# Mutating an antibody Fv against an RNase H-like domain protein

Our starting design was an antibody Fv, and it did not sit in any clearly defined position on its target, a reverse transcriptase/retrotransposon-derived RNase H-like domain-containing protein from Sylvioidea. Everything said here about structures and binding comes from computational prediction, not measurement.

The target sequence: MSPPTSKKETQAFLGAIRFWKMHIPKYNQIVSPLYLVTRKKNNFHWSPKQQQAFTQIKQEIAHAVALGPVRTGPEVKNVLYSAAGNNGLS

The starting Fv: VH: QVQLVQSGAEVKKPGSSVKVSCKTSGGNFNAYPYNWVRQAPGQGPEWMGRVIPVFDTANYAQKFQGRITITADKSTSTAYMELSSLTSEDTAIYYCARPRGIASPLILHYWGQGTLVTVSS VL: QSVLTQPPSASGTPGQRVTISCSGSSSKIGSYGVNWYQHLPGTAPKLLMSSDDDRPSGVPARFSGSKSGTSASLAISGLRSEDEADYYCASYDFSSNAFVFGGGTKLTVL

Computed backbone of the complex, before any changes:
């Protein structure tokens, strides 16, 4: 999927992916750079921040539809892998 | 190539139930929302609800809440819509539809051929 | 009663330009866009326009769409007899998590 090249294309993308919002942790934080380029007062500007947000939200949607709802057992293991860090579980 | 193939036409009596199937091929069944839309004679299309198999979630239009159930069978890649307490006003062509891709879930690109349900005494 | 309002009919002669309107409240026709479907009797609906003005591959260029505020329009230039069909606008209402449709416009080619 190619990056948006205009405010209108960005608005269309954000409108479509809002469908998945309830399944995406921290959705608003991830998409906020994309929202900023759609504001009336701003000229369209696609910086590394926009590109990173665009790539990240596509990855999060793909992960959500691949993993499904969190459950006991294997899903706990997958969450631990995704949350990699110093929380004491591996 | 994505295909949605629905079960055949049905004639039902008032007060009974109908369950329409929508078997899919040519895609990842679990990842997509499967929507049900009906069209009665002389009326516009009416969205009834959907199921998202990967999340085991369904959403229903308020009008049908309480008498509709939409499910998915992942092992057969088949979505189902069941409507109970039928009346003659439920006579319609029933369609299943899904988006082209997960990035465009608001655009219903693929449609089943339709299933005519006739409710008469 | 349809959530989106369309004229019940439209007509034109071959070669003419016709427009079909679709209106609703701001919560029903927001920034997410309006889709258009062509429906021929005995067949499944066909996606004709998406996101107001995006034309899917295989749809003739004489079909175009636009949106202004809470109103959307489908335009058909160079009208042909095969364009005789029912046309439906659709949108998504996030407050109810539901697709909403217009009542449809029956286009007659005279």
């Amino acid at each position: 999927m190619s990056p948006p090249t205009s405010k209108k294309e960005t608005q269309a993308f954000l409108g479509a992916i809002r469908f998945w919002k309830m399944h995406i942790p921290k959705y608003n934080q991830i998409v906020s750079p994309l929202y900023l380029v759609t504001r009336k007062k701003n000229n369209f500007h696609w910086s590394p921040k926009q590109q990173q947000a665009f790539t990240q939200i596509k990855q999060e949607i793909a992960h959500a539809v691949a993993l499904g709802p969190v459950r006991t057992g294997p899903e706990v293991k997958n969450v631990l892998y995704s949350a990699a860090g110093n929380n004491g579980l591996s | 190539q994505v295909q949605l193939v629905q079960s055949g036409a049905e004639v039902k009596k008032p007060g009974s139930s109908v369950k329409v199937s929508c078997k899919t091929s040519g895609g990842n069944f679990n990842a997509y929302p499967y929507n049900w839309v009906r069209q009665a004679p002389g009326q516009g299309p009416e969205w009834m609800g959907r199921v998202i198999p990967v999340f085991d979630t369904a959403n229903y239009a308020q009008k049908f809440q309480g008498r509709i159930t939409i499910t998915a069978d992942k092992s057969t890649s088949t979505a189902y819509m069941e409507l109970s307490s039928l009346t003659s006003e439920d006579t319609a062509i029933y369609y299943c539809a899904r988006p082209r891709g997960i990035a465009s879930p608001l655009i219903l690109h693929y449609w089943g051929q339709g299933t005519l349900v006739t409710v008469s005494s | 009663q349809s959530v989106l309002t369309q004229p019940p009919s439209a007509s034109g002669t071959p070669g003419q330009r016709v427009t079909i309107s679709c209106s609703g409240s701001s919560s029903k026709i927001g920034s997410y866009g309006v889709n258009w479907y062509q429906h021929l009797p005995g067949t499944a609906p066909k996606l004709l326009m998406s996101s107001d003005d995006d034309r899917p591959s295989g749809v003739p260029a004489r079909f175009s769409g636009s949106k202004s505020g809470t109103s959307a329009s489908l335009a058909i230039s160079g009208l042909r007899s095969e364009d005789e069909a029912d046309y439906y606008c659709a949108s998504y209402d996030f407050s109810s998590n539901a697709f909403v449709f217009g009542g449809g416009t029956k286009l007659t080619v005279l």

Numbering runs sequentially along each chain. Antibody residues carry a VH or VL label, and unlabelled residues belong to the target. Each variant was built on, and compared with, the best design so far, which we call the template.

## VH Val54Met and VL Ser31Arg/Tyr32Gln

These mutations were predicted to destabilize the complex. They lengthened a hydrophobic side chain in CDR-H2 and made CDR-L1 more polar. Neither design had a reliable pose, so contacts could not explain the result, and the starting design remained the template.

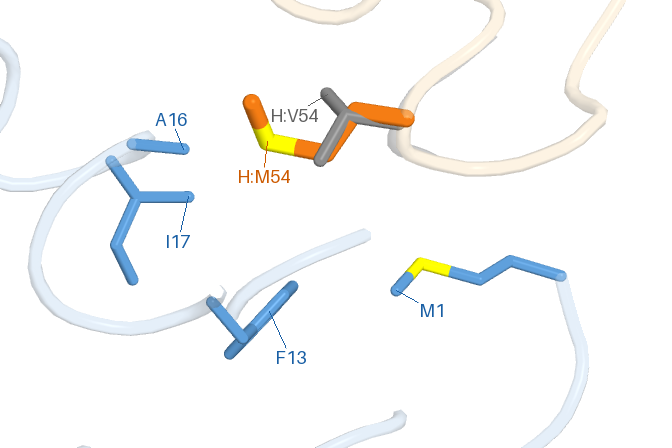
VH Val54Met near target Met1, Phe13, Ala16 and Ile17, with the old binder overlaid on the new pose, the old side chain gray, the new one orange and target residues blue. Each close-up shows one of several predicted models, with close polar atoms joined by dashes; the description keeps to bonds found in a majority of the models.

## VH Phe55Arg/Asp56Val

The prediction for this CDR-H2 pair was a less stable complex. An aromatic ring gave way to a positive charge, and a neighbouring acid to a hydrophobic branch. The placement stayed uncertain, leaving no contacts to interpret.

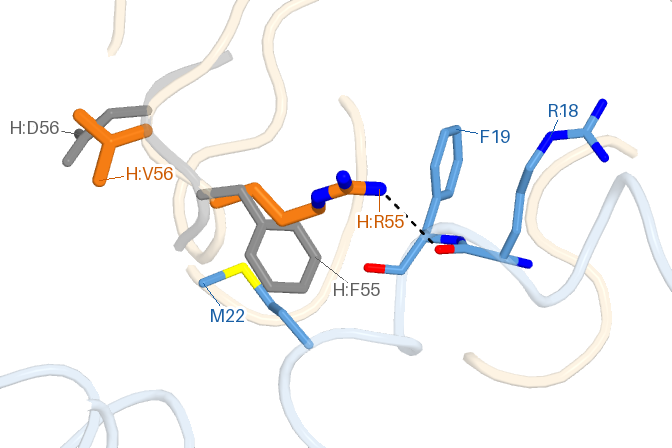
VH Phe55Arg/Asp56Val near target Arg18, Phe19 and Met22, with the old binder overlaid on the new pose.

## VH Gly101Asn and VL Ser31Phe/Tyr92Phe

This variant was predicted to stabilize the complex, and it became the template. We now had a defined pose. VL Phe31 in CDR-L1 lay against Gln11 and Gly15, where glycine's lack of a side chain lets a ring approach the helix. VL Phe92 in CDR-L3 met Phe19, while VH Asn101 in CDR-H3 made no consistent contact. Added hydrophobic packing may have helped, though we could not credit any single mutation.

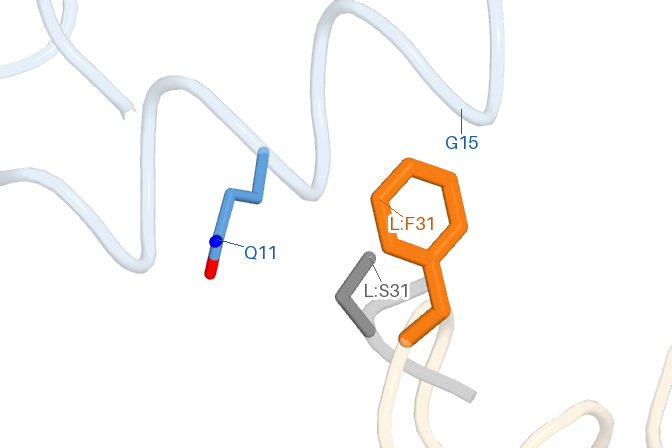
VL Ser31Phe with target Gln11 and Gly15, with the old binder overlaid on the new pose.

## VH Pro33Leu/Tyr34Ile/Ile52Leu

Together, these changes were predicted to destabilize the complex. In the template, VH Pro33 in CDR-H1 and VH Ile52 in CDR-H2 both rested on Phe19 and Trp20, while VH Tyr34 had no regular target partner. The variant lost its defined pose. All the replacements were hydrophobic, so shape may matter here as well as hydrophobicity.

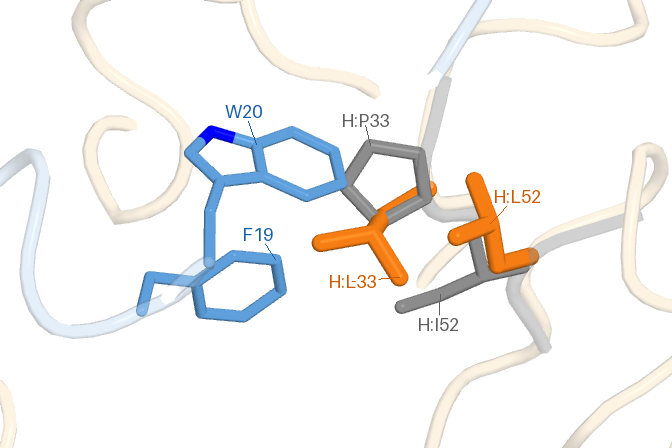
VH Ile52Leu/Pro33Leu beside target Phe19 and Trp20, with the variant overlaid on the earlier pose.

## VH Asp56Asn/Ala103Tyr and VL Phe94Tyr

Here the complex was predicted to be greatly stabilized, and all three mutations went into the template. In CDR-H3, VH Ala103 had only grazed Ala16. Tyrosine there packed against Met1, Lys58 and Ile61 and hydrogen-bonded to the Lys58 backbone.

In CDR-L3, VL Phe94 had leaned on Arg18. Tyrosine kept that contact, added Gly15 and Phe19, and hydrogen-bonded to the backbones of both. VH position 56 had no stable contact before or after, and VH Ile102 gave up its packing on Trp20. The tyrosines plausibly helped because each offered a ring for packing and a hydroxyl for bonding, but neither was tested alone.

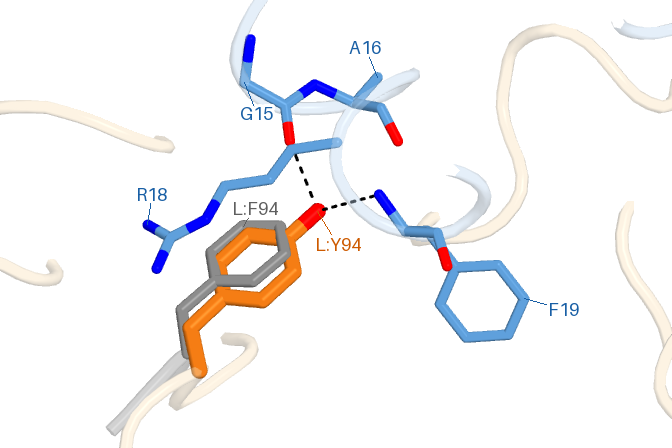
VL Phe94Tyr with target Gly15, Ala16, Arg18 and Phe19.

## VH Phe55Ile/Pro105Gly

A large predicted destabilization followed these mutations. VH Phe55 had spanned Trp20, His23, Ala64, Val65 and Gly68, and VH Pro105 in CDR-H3 had nestled against Ala16, Phe19 and Trp20. The variant could not be placed reliably. Isoleucine lacks the broad ring, and glycine removes both packing surface and backbone rigidity, so either could have contributed.

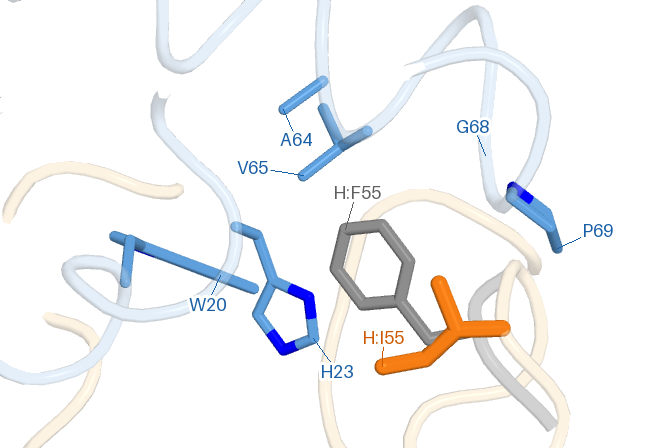
VH Phe55Ile beside target Trp20, His23, Ala64 and Val65, with the variant overlaid on the earlier pose.

## VH Ala31Tyr/Phe55Tyr and VL Tyr32Phe

This combination was also predicted to destabilize the complex severely, and its pose was unresolved. VH Ala31 in CDR-H1 had touched Val65, where tyrosine may be too bulky. VH Tyr55 brought a hydroxyl to a largely nonpolar patch. VL Tyr32 had contacted Gly15 and hydrogen-bonded to Arg18, a bond that a phenylalanine side chain cannot make.

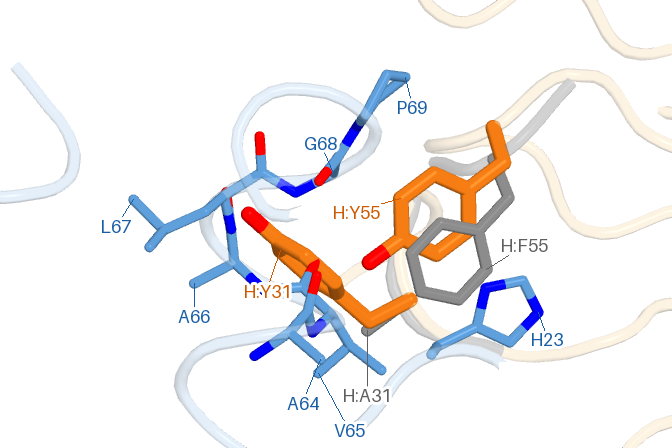
VH Phe55Tyr/Ala31Tyr beside target His23, Ala64, Val65 and Gly68, with the variant overlaid on the earlier pose.

## VH Pro33Gly/Ile102Arg and VL Asp53Gln

The modelled complex was far less stable with these changes, and no dependable pose emerged. VH Ile102 had packed against Ile61, Ala62 and Val65, with a backbone hydrogen bond to Trp20. Such a hydrophobic patch probably suits arginine poorly. The variant also removed the VH Pro33 ring from Phe19 and Trp20, and neutralized VL Asp53 in CDR-L2, the salt-bridge partner of Lys8.

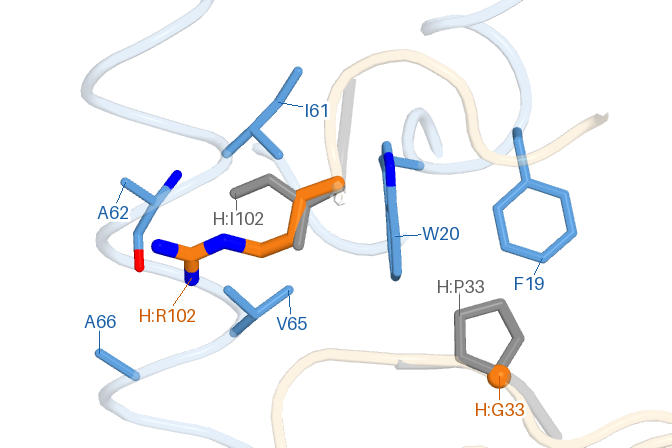
VH Ile102Arg/Pro33Gly beside target Phe19, Trp20, Ile61 and Val65, with the variant overlaid on the earlier pose.

## VH Tyr103Ile and VL Phe31Leu/Tyr94Asp

These mutations were predicted to destabilize the complex. VH Ile103 preserved the packing on Met1, Lys58 and Ile61 but lost the hydrogen bond. VL Leu31 only brushed Ala12, whereas phenylalanine had rested on Gln11. VL Asp94 exchanged tyrosine's packing and backbone bonds for a salt bridge with Arg18, and the bridge between VL Asp53 and Lys8 disappeared. The new charge pair apparently could not repay those losses.

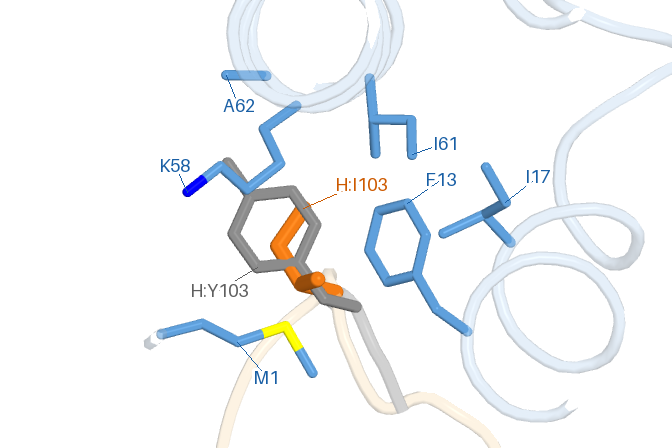
VH Tyr103Ile with target Met1, Lys58 and Ile61.

## VH Tyr103Ala and VL Phe31Ser/Tyr94Phe

Restoring these starting residues was predicted to destabilize the complex greatly. The Fv adopted a different pose, in which VH Ala103 only skimmed Gly68 and Pro69, VL Ser31 had no lasting contact, and VL Phe94 had moved to Leu67. This supported the three aromatic residues as a group, since the other inherited mutations did not hold the pose without them.

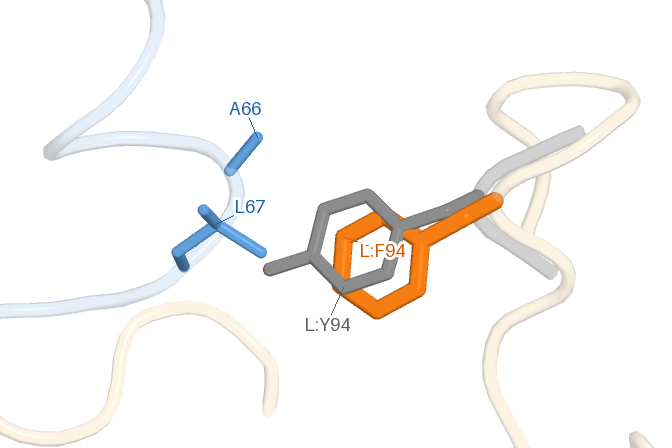
VL Tyr94Phe with target Ala66 and Leu67, with the old binder overlaid on the new pose.

## VH Tyr103Asp and VL Phe31Trp

For this pair, the prediction was a sharp loss of stability. VH Asp103 kept only a glancing contact with Met1, as might be expected of a short, charged side chain on a hydrophobic surface. VL Trp31 left Gln11 for Met1, Glu9, Ala12 and Phe13. Although the larger ring found new partners, the pose shifted and VL Tyr32 lost its hydrogen bond to Arg18.

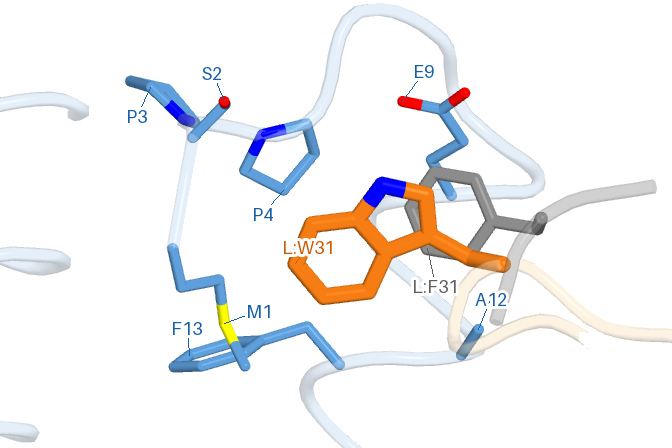
VL Phe31Trp with target Met1, Glu9, Ala12 and Phe13, with the old binder overlaid on the new pose.

## VL Asp53Glu/Phe92Leu/Tyr94Thr

This variant was predicted to destabilize the complex strongly. VL Glu53 kept its charge but not the bridge to Lys8. VL Thr94 had no persistent contact, suggesting that a hydroxyl needs tyrosine's reach here. VL position 92 went from a by now marginal contact with Phe19 to an equally faint one with Leu67. As the pose shifted, VH Leu106 lost Ala16 and VL Tyr32 lost its bond to Arg18.

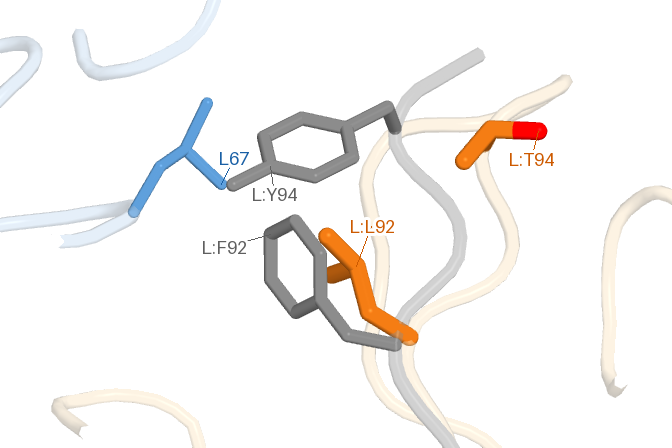
VL Tyr94Thr/Phe92Leu near target Leu67, with the old binder overlaid on the new pose.

## VH Ala31Gly and VL Phe31Ser

Shrinking these side chains was predicted to leave the complex much less stable. The Fv sat differently, with VH Gly31 only lightly touching Phe19, Trp20 and Val65, and VL Ser31 no longer engaging Gln11. Both tyrosines introduced earlier were still present, so they seemed insufficient to fix the orientation on their own.

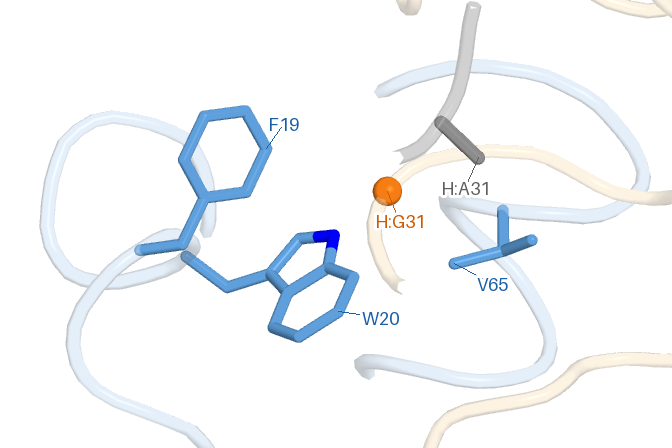
VH Ala31Gly with target Phe19, Trp20 and Val65.

## VH Tyr103Ala and VL Tyr32Glu/Tyr94Phe

Replacing these tyrosines brought a large predicted destabilization, with no trustworthy pose. Their hydrogen bonds had gone to Arg18 and to the backbones of Lys58, Gly15 and Phe19. VL Glu32 could in principle have paired with Arg18, but that possibility did not rescue the variant.

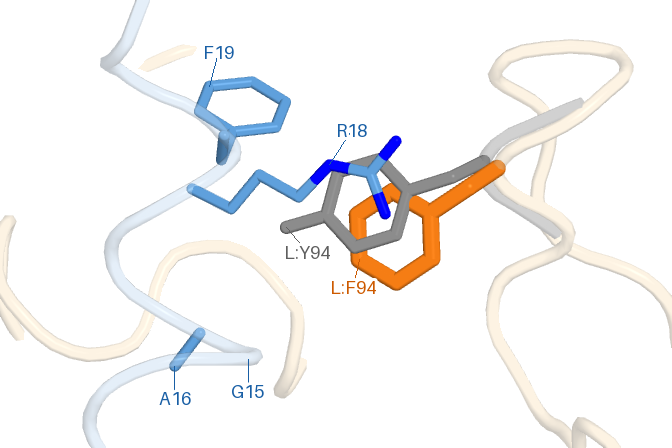
VL Tyr94Phe beside target Gly15, Ala16, Arg18 and Phe19, with the variant overlaid on the earlier pose.

## VH Ile102Tyr/Pro105Val

These CDR-H3 mutations were predicted to destabilize the complex substantially, and the placement became uncertain. Tyrosine may have been too large for the space VH Ile102 filled by Ile61, Ala62 and Val65. Valine stayed hydrophobic but lacked the backbone constraint of VH Pro105, which may have shaped the loop against Ala16, Phe19 and Trp20.

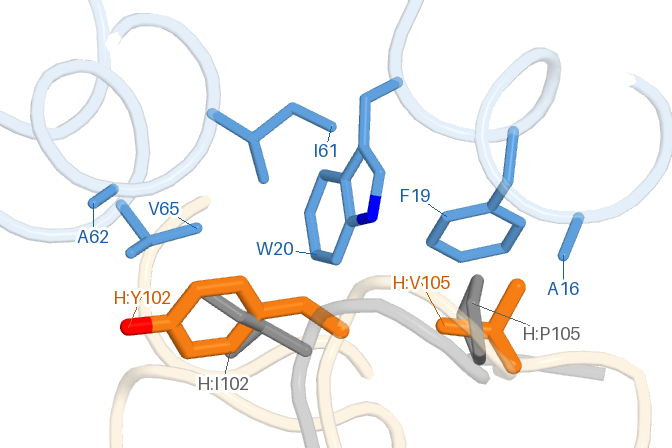
VH Ile102Tyr/Pro105Val with target Ala16, Phe19, Trp20, Ile61, Ala62 and Val65.

## VH His109Tyr and VL Asn97Asp

This pair was predicted to stabilize the complex, and it became the template. Neither position, in CDR-H3 and CDR-L3 respectively, made a consistent target contact before or after. The contacts therefore did not explain the gain, although an indirect effect on the loops was possible.

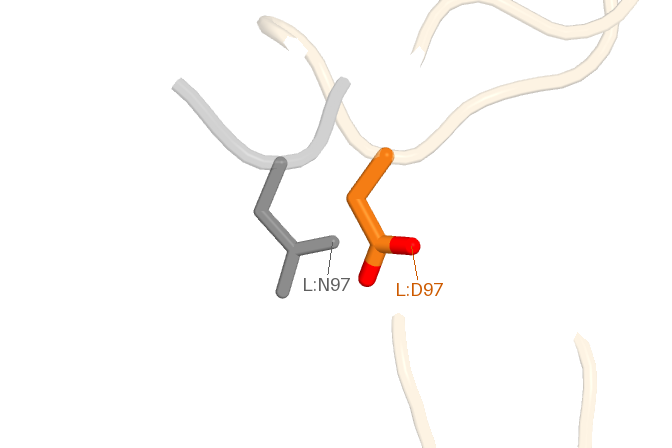
VL Asn97Asp, with no target residue close enough to be drawn.

## The resulting design

That last variant was the best overall. It carried VH Asp56Asn/Gly101Asn/Ala103Tyr/His109Tyr and VL Ser31Phe/Tyr92Phe/Phe94Tyr/Asn97Asp. Its interface was modelled with confidence, and its complex was predicted to be far more stable than the starting one.

The final Fv: VH: QVQLVQSGAEVKKPGSSVKVSCKTSGGNFNAYPYNWVRQAPGQGPEWMGRVIPVFNTANYAQKFQGRITITADKSTSTAYMELSSLTSEDTAIYYCARPRNIYSPLILYYWGQGTLVTVSS VL: QSVLTQPPSASGTPGQRVTISCSGSSSKIGFYGVNWYQHLPGTAPKLLMSSDDDRPSGVPARFSGSKSGTSASLAISGLRSEDEADYYCASFDYSSDAFVFGGGTKLTVL

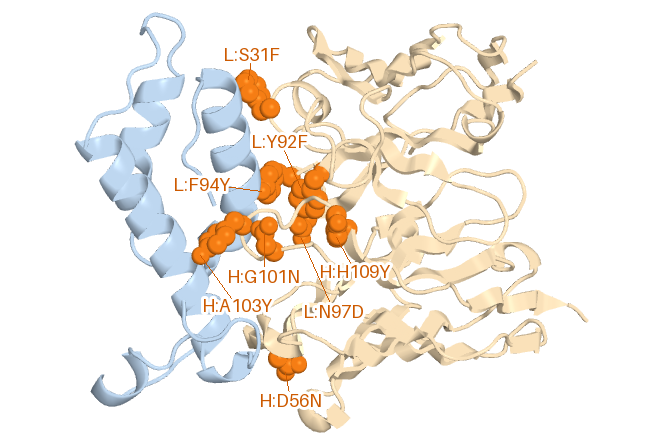
The whole final complex, with the target pale blue, the binder pale orange and side chains that differ from the start shown as orange spheres.

## What this target wants from a binder

The predictions favored close hydrophobic packing on a mostly helical surface. Around Phe19 and Trp20, that came from VH Pro33, Ile52 and Pro105, with VH Arg50 and Leu106 also meeting Phe19. Around Val65, it came from a small VH Ala31, aliphatic VH Val54 and Ile102, and the broad ring of VH Phe55.

They also favored tyrosines that could form hydrogen bonds: VH Tyr103 to the Lys58 backbone, VL Tyr94 to the backbones of Gly15, Ala16 and Phe19, and VL Tyr32 to Arg18. VL Phe31 on Gln11 and a short acid, VL Asp53, opposite Lys8 completed the site.

The changes to avoid, by these predictions, were charges on the hydrophobic patches, loss of the prolines or bonding tyrosines, and resizing of side chains that already fitted. Because mutations always came in groups, the evidence for this overall pattern is firmer than for any single position.